# A nanobody against L-carnitine dehydrogenase, one substitution at a time

Let us begin with a glutamate. It sat on a helix of our target, L-carnitine dehydrogenase from Alphaproteobacteria, where the CDR1 and CDR2 loops of a nanobody converged on it with hydrogen bonds. Every structure and binding effect described here was predicted by computation, and none was measured in a laboratory.

The target sequence: MNDALFQSAFRVLPDWVDYNGHMGDFAYGIAFSRSVTALMEEIGLGEAYRAENQATLYTLEMRIGYQRECHEGDAFTVATRVLAVDAKRMHLYQEMLDESGERLAWCEQVLLHVARKSGKPKAAPFPPVAAAHLQEMEMAQRDIPYPDWLNRRTGLG

The starting nanobody: EVQLLESGGGEVQPGGSLRLSCAASGFTFSSGGQSWYRQAPGKQREWVSHISSSGNTGYAESVKGRFTISRDNAKNTLYLQMSSLRAEDTAVYYCARGMILDGDFEKVWGQGTLVTVKP

Folding the sequences together gives this model.
């Protein structure tokens, strides 16, 4: 168990399965996205911050790999890692893990911090507290291995 | 069962101080951040302060320099030290925890504790 990663716990909901009882591909995306929402609350970019500052996160890229199916009622955890952060963006890698720690799926996301000025959305630097959180997470997680097979075209390059 | 229980509210004169507490149970308190919100009569609930699992803090501009959020993970308790209180701070104060419940991100709320700053 890697305590340096941000984790969110889930169960496969009835509405998340197809008529075969398998978690549908769309539901994996829901779980990964909701895990990012939980992370945003943790680092001070939650609902209150976004409303007060007319700010949000735009997903620029999202890639999901599906490795093992799961079924209604199955418990799983999403572990989220900060691969990189710059002034305005973050690159996340997430794994969906069953109760035994086996990977069910993975996700890479690149997100952009956006604030509205005069009614128009513009890329904007993270506020200092959130930037510090993201940098601390990236540093603390830097030595955790991640799969070499990940496509290197996703990132902040 | 997830529960958050606020206490420490009361009546205070302008310029006075209060310390609010929020006792948490039914989840791993130390694993995530916690927040204080408030709702004044006739207004929408507004964010006051947040403290992360690692202890990083944030404050609404209206309370910066007057309020201090803290946590004690050994006691599963969140605190809000309020000082230099003003009439505009009169509100019901709620503690809140964001978590995934039933596959959705939800905010769990306490019942609230009333703070009244007399004119």
């Amino acid at each position: 168990m890697n305590d340096a990663l941000f984790q969110s716990a889930f169960r496969v909901l009835p509405d998340w399965v197809d008529y075969n009882g398998h978690m549908g591909d769309f539901a994996y995306g829901i779980a990964f996205s909701r895990s990012v929402t939980a992370l945003m609350e943790e680092i001070g970019l939650g609902e209150a911050y976004r409303a007060e500052n007319q700010a949000t996160l735009y997903t620029l890229e999202m890639r999901i790999g599906y490795q093992r199916e799961c079924h209604e009622g199955d418990a799983f955890t999403v572990a989220t890692r900060v691969l990189a952060v710059d002034a305005k963006r973050m690159h996340l890698y997430q794994e969906m893990l069953d109760e035994s720690g086996e990977r069910l799926a993975w996700c890479e996301q690149v997100l952009l911090h956006v604030a509205r000025k005069s009614g128009k959305p513009k890329a904007a630097p993270f506020p200092p507290v959130a930037a510090a959180h993201l940098q601390e997470m990236e540093m603390a997680q830097r030595d955790i291995p991640y799969p070499d097979w990940l496509n290197r075209r996703t990132g902040l390059g | 069962e997830v529960q958050l229980l606020e206490s420490g509210g009361g009546e205070v004169q302008p310029g006075g101080s209060l310390r609010l507490s929020c006792a948490a149970s039914g989840f791993t308190f130390s694993s995530g951040g916690q927040s204080w919100y408030r709702q004044a009569p006739g207004k929408q609930r507004e964010w006051v302060s947040h403290i992360s699992s690692s202890g990083n803090t944030g404050y609404a501009e209206s309370v910066k320099g007057r309020f201090t959020i803290s946590r004690d993970n050994a006691k599963n308790t969140l605190y809000l030290q309020m000082s230099s209180l003003r009439a505009e701070d009169t509100a019901v104060y709620y503690c809140a925890r964001g978590m995934i419940l039933d596959g959705d991100f939800e905010k769990v709320w306490g019942q609230g504790t009333l703070v009244t700053v007399k004119p």

Numbered sequentially along each chain, with no antibody scheme, that glutamate was target E42, and its partners were binder G33, H50, S52 and S53. The binder's CDR3 lay along the same helix, around target R34, T37, A38 and E41, while framework residues Y37 and W47 rested against target A48.

Each variant was made from the best design so far, which we will call the baseline, and was compared with it. All substitutions were in the binder.

## 1. F105S

F105S, in CDR3, was predicted to bind more weakly than the starting design. The phenylalanine had lain across target T37, A38 and E41, and with serine the complex could not be modelled with confidence. A broad ring can cover the methyl and methylene groups on a helix face, and serine probably left that surface bare.

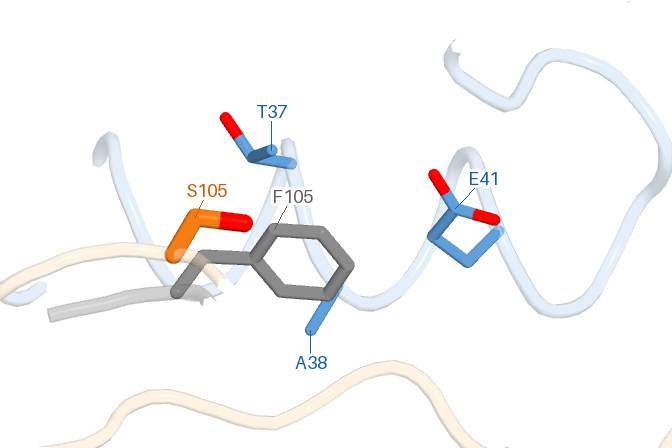
F105S beside target T37, A38 and E41, with the old side chain in gray, the new one in orange and the target residues in blue. The close-ups each come from a single predicted structure, whose polar contacts are dashed; a bond that most other predictions lack is treated as absent in the text.

## 2. S54G

In CDR2, S54G was expected to make little difference, and the baseline kept its serine. That residue had only grazed target E42, so there may have been little to lose. The glycine variant's placement was too uncertain to say more.

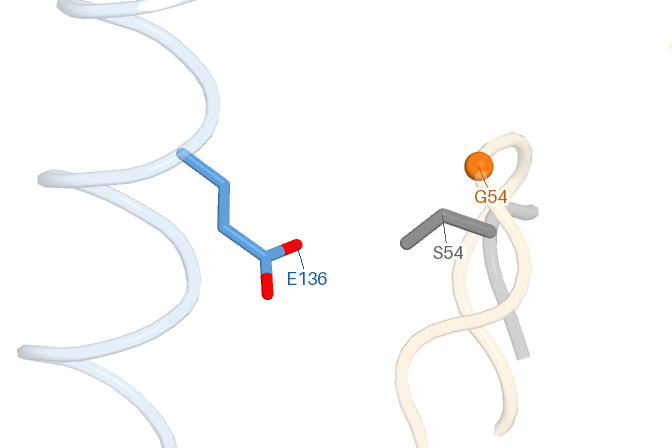
S54G, shown with target E136.

## 3. D104G

Back in CDR3, D104G was expected to hurt. The aspartate had leaned against target R34 and formed a salt bridge with it. No dependable structure emerged for the variant, but removing the arginine's negatively charged partner was a plausible cost, and glycine may also have loosened the loop.

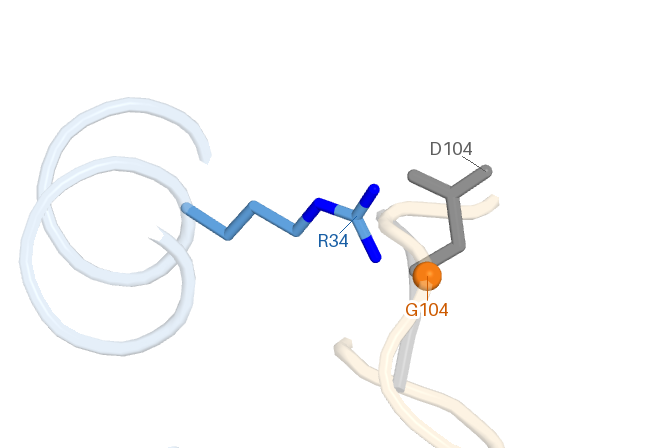
D104G next to target R34.

## 4. S52L

The CDR2 variant S52L was predicted to bind more weakly. Serine had sat against target E42, and where leucine would settle remained unclear. A bulky, nonpolar side chain may have crowded the hydrogen bonds that neighbouring binder residues made to that glutamate.

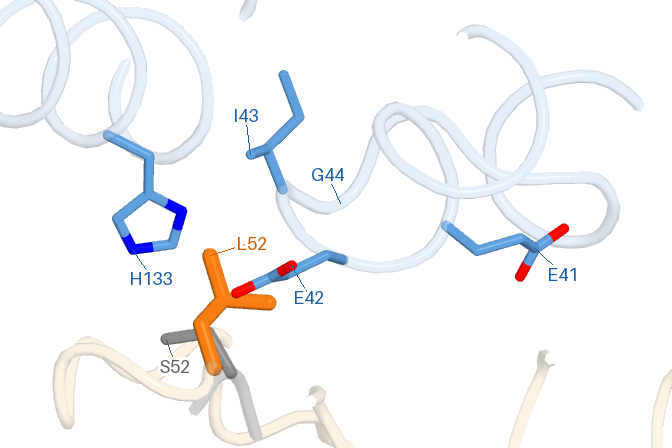
S52L among target E41, E42, I43, G44 and H133.

## 5. I100T

Weaker binding was also predicted for I100T, in CDR3. Isoleucine had nestled against target F10 and R34, whereas threonine's contacts could not be assigned reliably. Threonine keeps the branched shape but is shorter and more polar, so it was probably a poorer match for an aromatic ring and an arginine's hydrocarbon stem.

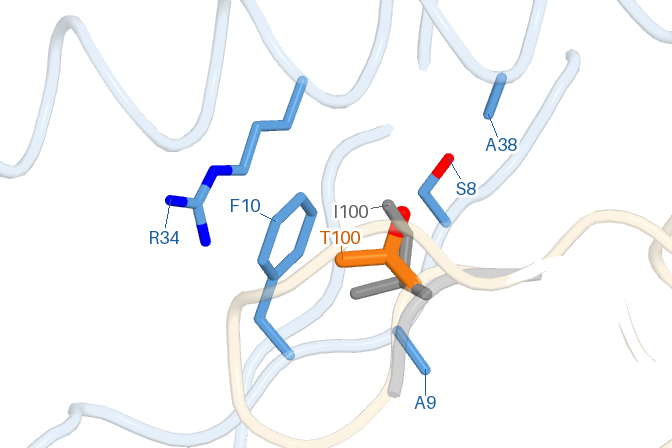
I100T with target S8, A9, F10, R34 and A38.

## 6. G103Q

G103Q, further along CDR3, was expected to hurt binding. Glycine had hydrogen-bonded to target R34 through its backbone, and the variant gave no trustworthy arrangement to compare. Glycine can adopt backbone angles that strain other residues, a freedom this loop may have needed.

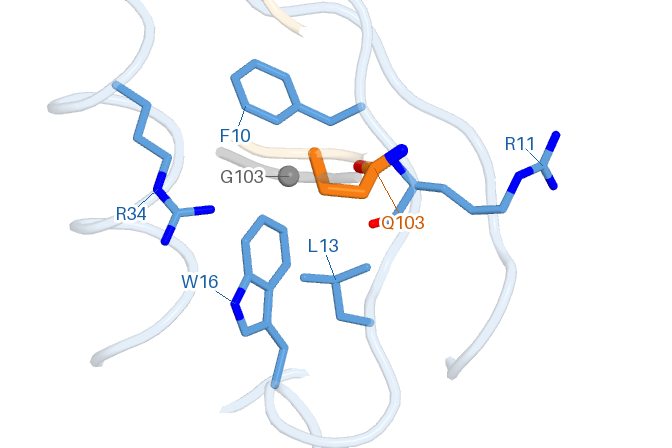
G103Q near target F10, R11, L13, W16 and R34.

## 7. D104I

With D104I, the nanobody was predicted to bind more weakly. Its position on the target was uncertain, but isoleucine could not have replaced the aspartate's salt bridge to target R34. Since glycine and a bulky hydrocarbon both fell short at this CDR3 position, the missing charge was the likeliest common cause.

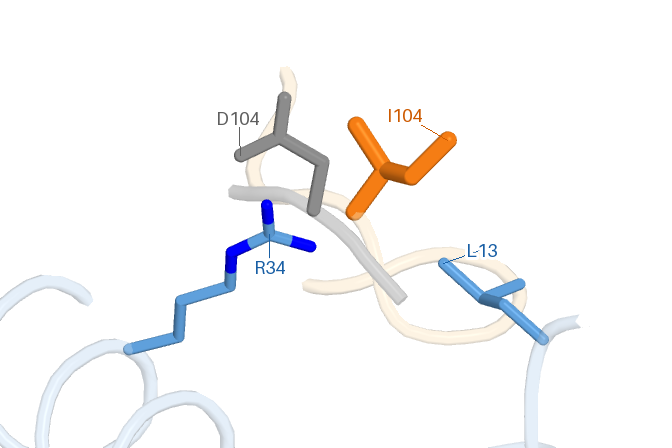
D104I alongside target L13 and R34.

## 8. S52N

S52N was expected to hurt as well. Serine's contact with target E42 gave way to an unresolved interface. Notice that asparagine is polar and leucine is not, yet both are larger than serine, which suggested that this part of CDR2 was short of room.

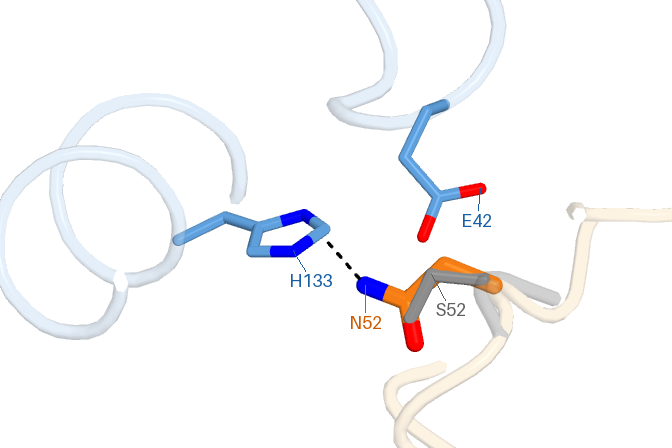
S52N with target E42 and H133.

## 9. F105I

The F105I variant was predicted to bind more weakly, so the starting design remained the baseline. There was no reliable picture of what replaced the ring's contacts with target T37, A38 and E41. Being hydrophobic was apparently not enough at this CDR3 position, where phenylalanine's reach and flat face may have mattered too.

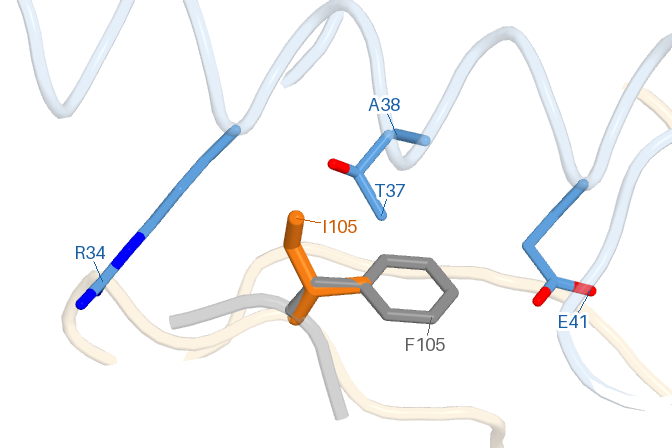
F105I beside target R34, T37, A38 and E41.

## 10. G58Q

G58Q, at the end of CDR2, was predicted to bind far more tightly, and it became the baseline. Glycine had made no lasting contact with the target, whereas glutamine reached target G44, in a loop, and V129, on a helix. The long side chain probably filled an empty space, offering methylene groups for packing and an amide suited to exposed backbone.

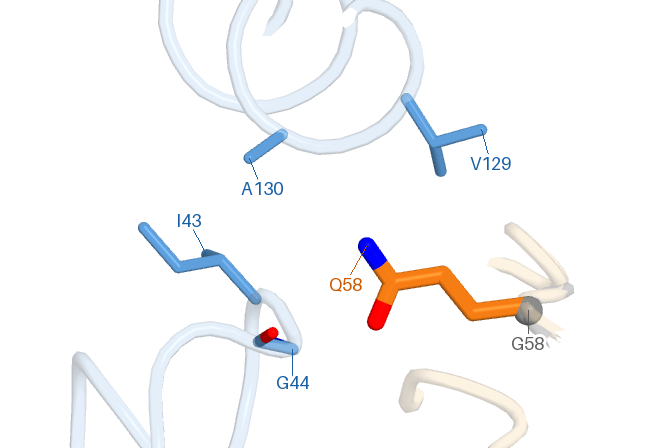
G58Q with target I43, G44, V129 and A130.

## 11. G33A

Added to that baseline, the CDR1 substitution G33A was expected to help, and it too was carried forward. Alanine kept glycine's backbone hydrogen bond to target E42, and nearby binder H50 gained a contact with target G44. The unchanged contact at position 33 did not explain the benefit. Perhaps the methyl group steadied the loop in a shape suited to binding.

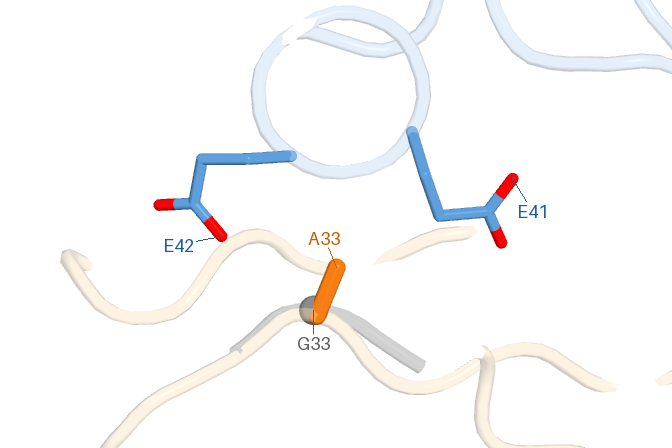
G33A next to target E41 and E42.

## 12. G103D

In CDR3, G103D was predicted to bind more weakly than the baseline carrying G33A+G58Q. Aspartate preserved the backbone hydrogen bond to target R34, touched target F10, R11, L13 and W16, and hydrogen-bonded to the R11 backbone. Elsewhere, binder A33 closed against target E42, and binder I100 against target A38.

Why would added contacts not help? The contacts alone did not say. Pulling a charged group out of water beside largely nonpolar residues can be costly, but neutral glutamine had also fared poorly, so a need for glycine's small size or flexibility fitted both results better.

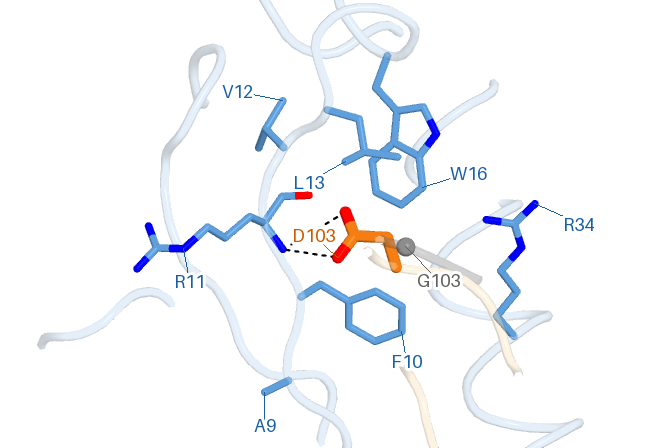
G103D among target F10, R11, L13, W16 and R34.

## 13. S52Q

S52Q was expected to hurt a great deal. Like serine, glutamine lay against target E42, but it also reached target H133 and hydrogen-bonded to it, while binder A33 gained packing with E42.

Now consider its CDR2 neighbours. Binder H50 lost its contact with target G44, binder N56 no longer packed against target H133, and binder Q58 lost a hydrogen bond to the target I43 backbone that it had made in the baseline. The longer side chain seemed to win its own contacts by displacing others, consistent with the crowding suspected for leucine and asparagine.

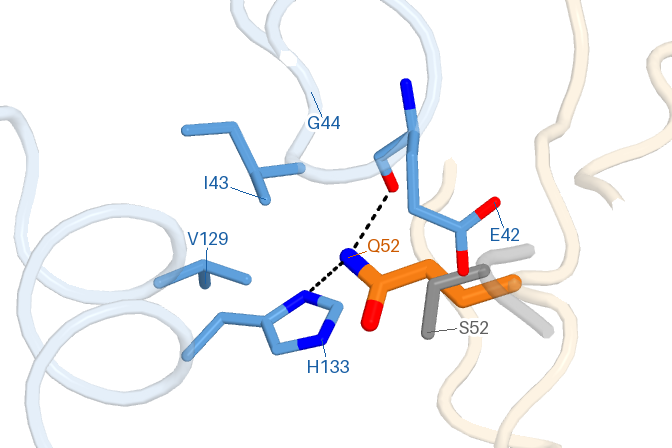
S52Q with target E42, I43, G44, V129 and H133.

## 14. N56L

The CDR2 variant N56L was predicted to bind about as tightly as the baseline, and it was not kept. In the baseline, asparagine had both touched and hydrogen-bonded to target H133. Leucine gave up that bond and spread over target V129, A132 and H133.

Around it, binder S54 gained a hydrogen bond to target E136, and binder A33 settled against target E42. However, binder S52 drew away from E42, and binder Q58 lost its bond to the target I43 backbone. The gains and losses appeared to cancel.

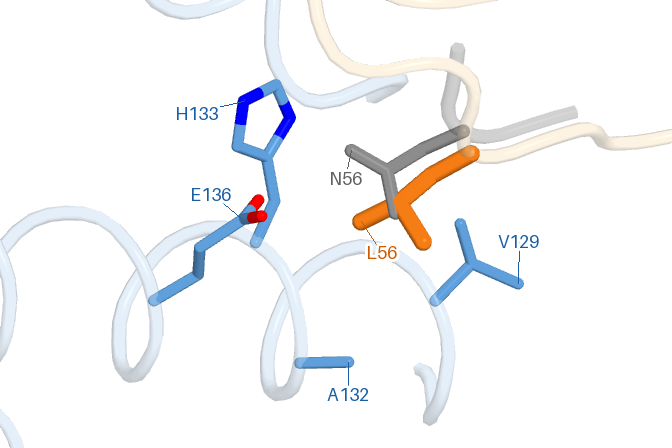
N56L beside target V129, A132, H133 and E136.

## 15. N56Y

At the same position, N56Y was predicted to bind more tightly, and it joined the baseline. Where asparagine had engaged only target H133, tyrosine stretched along V129, A132, H133 and E136. The hydrogen bond to H133 was replaced by bonds to E136 and the A132 backbone. Binder A33 gained packing against target E42 and binder S52 lost it, just as with leucine.

Tyrosine's advantage probably came from combining a ring that covered the helix with a hydroxyl that could hydrogen-bond. It also left the bond from binder Q58 to target I43 in place.

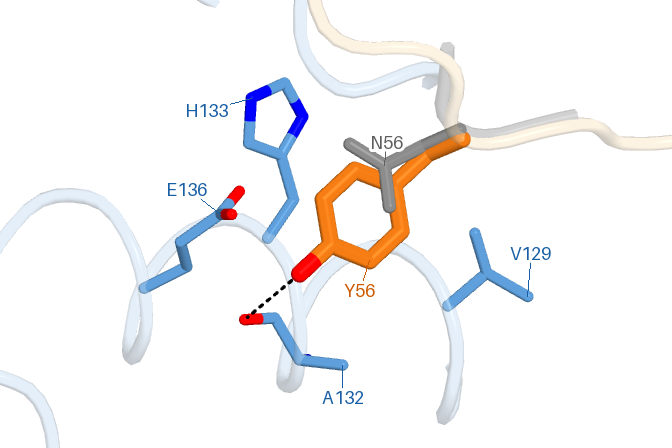
N56Y beside target V129, A132, H133 and E136.

## What this target wants from a binder

The best design overall carried G33A+N56Y+G58Q. It was predicted to bind far more tightly than the start, and its interface was modelled with confidence.

Its sequence: EVQLLESGGGEVQPGGSLRLSCAASGFTFSSGAQSWYRQAPGKQREWVSHISSSGYTQYAESVKGRFTISRDNAKNTLYLQMSSLRAEDTAVYYCARGMILDGDFEKVWGQGTLVTVKP

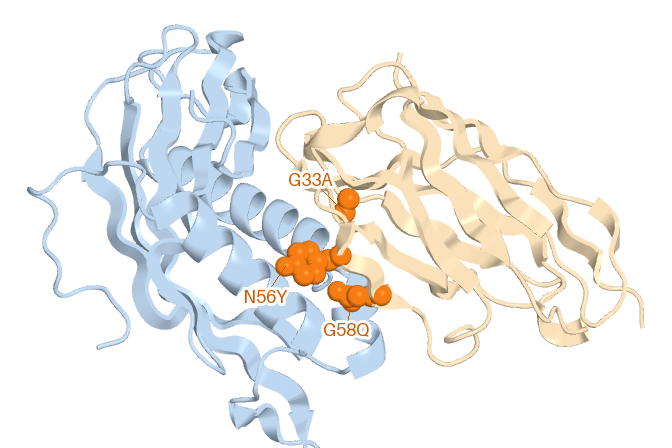
The whole final complex, with the target in pale blue, the binder in pale orange and the side chains of G33A+N56Y+G58Q as orange spheres.

Around target E42, the predictions favored small residues and close hydrogen bonding, with the bonds supplied by binder A33, H50 and S53. Alanine was preferred to glycine at binder position 33, and serine to every larger residue tried at 52.

In CDR3, they favored the starting chemistry: nonpolar I100 against target F10 and R34, glycine at 103, negatively charged D104 paired with target R34, and aromatic F105 across target T37, A38 and E41.

Toward the target helix running from V129 to E136, they favored side chains with reach that could both pack and hydrogen-bond. Glutamine at binder position 58, spanning target I43, G44 and V129, gave the largest predicted gain, and tyrosine at 56 added to it where leucine did not.

The predictions argued against enlarging binder positions 52 or 103, removing the charge at 104, or giving up nonpolar surface at 100 or the ring at 105. New contacts were expected to help where there seemed to be room for them and the neighbouring interactions largely survived.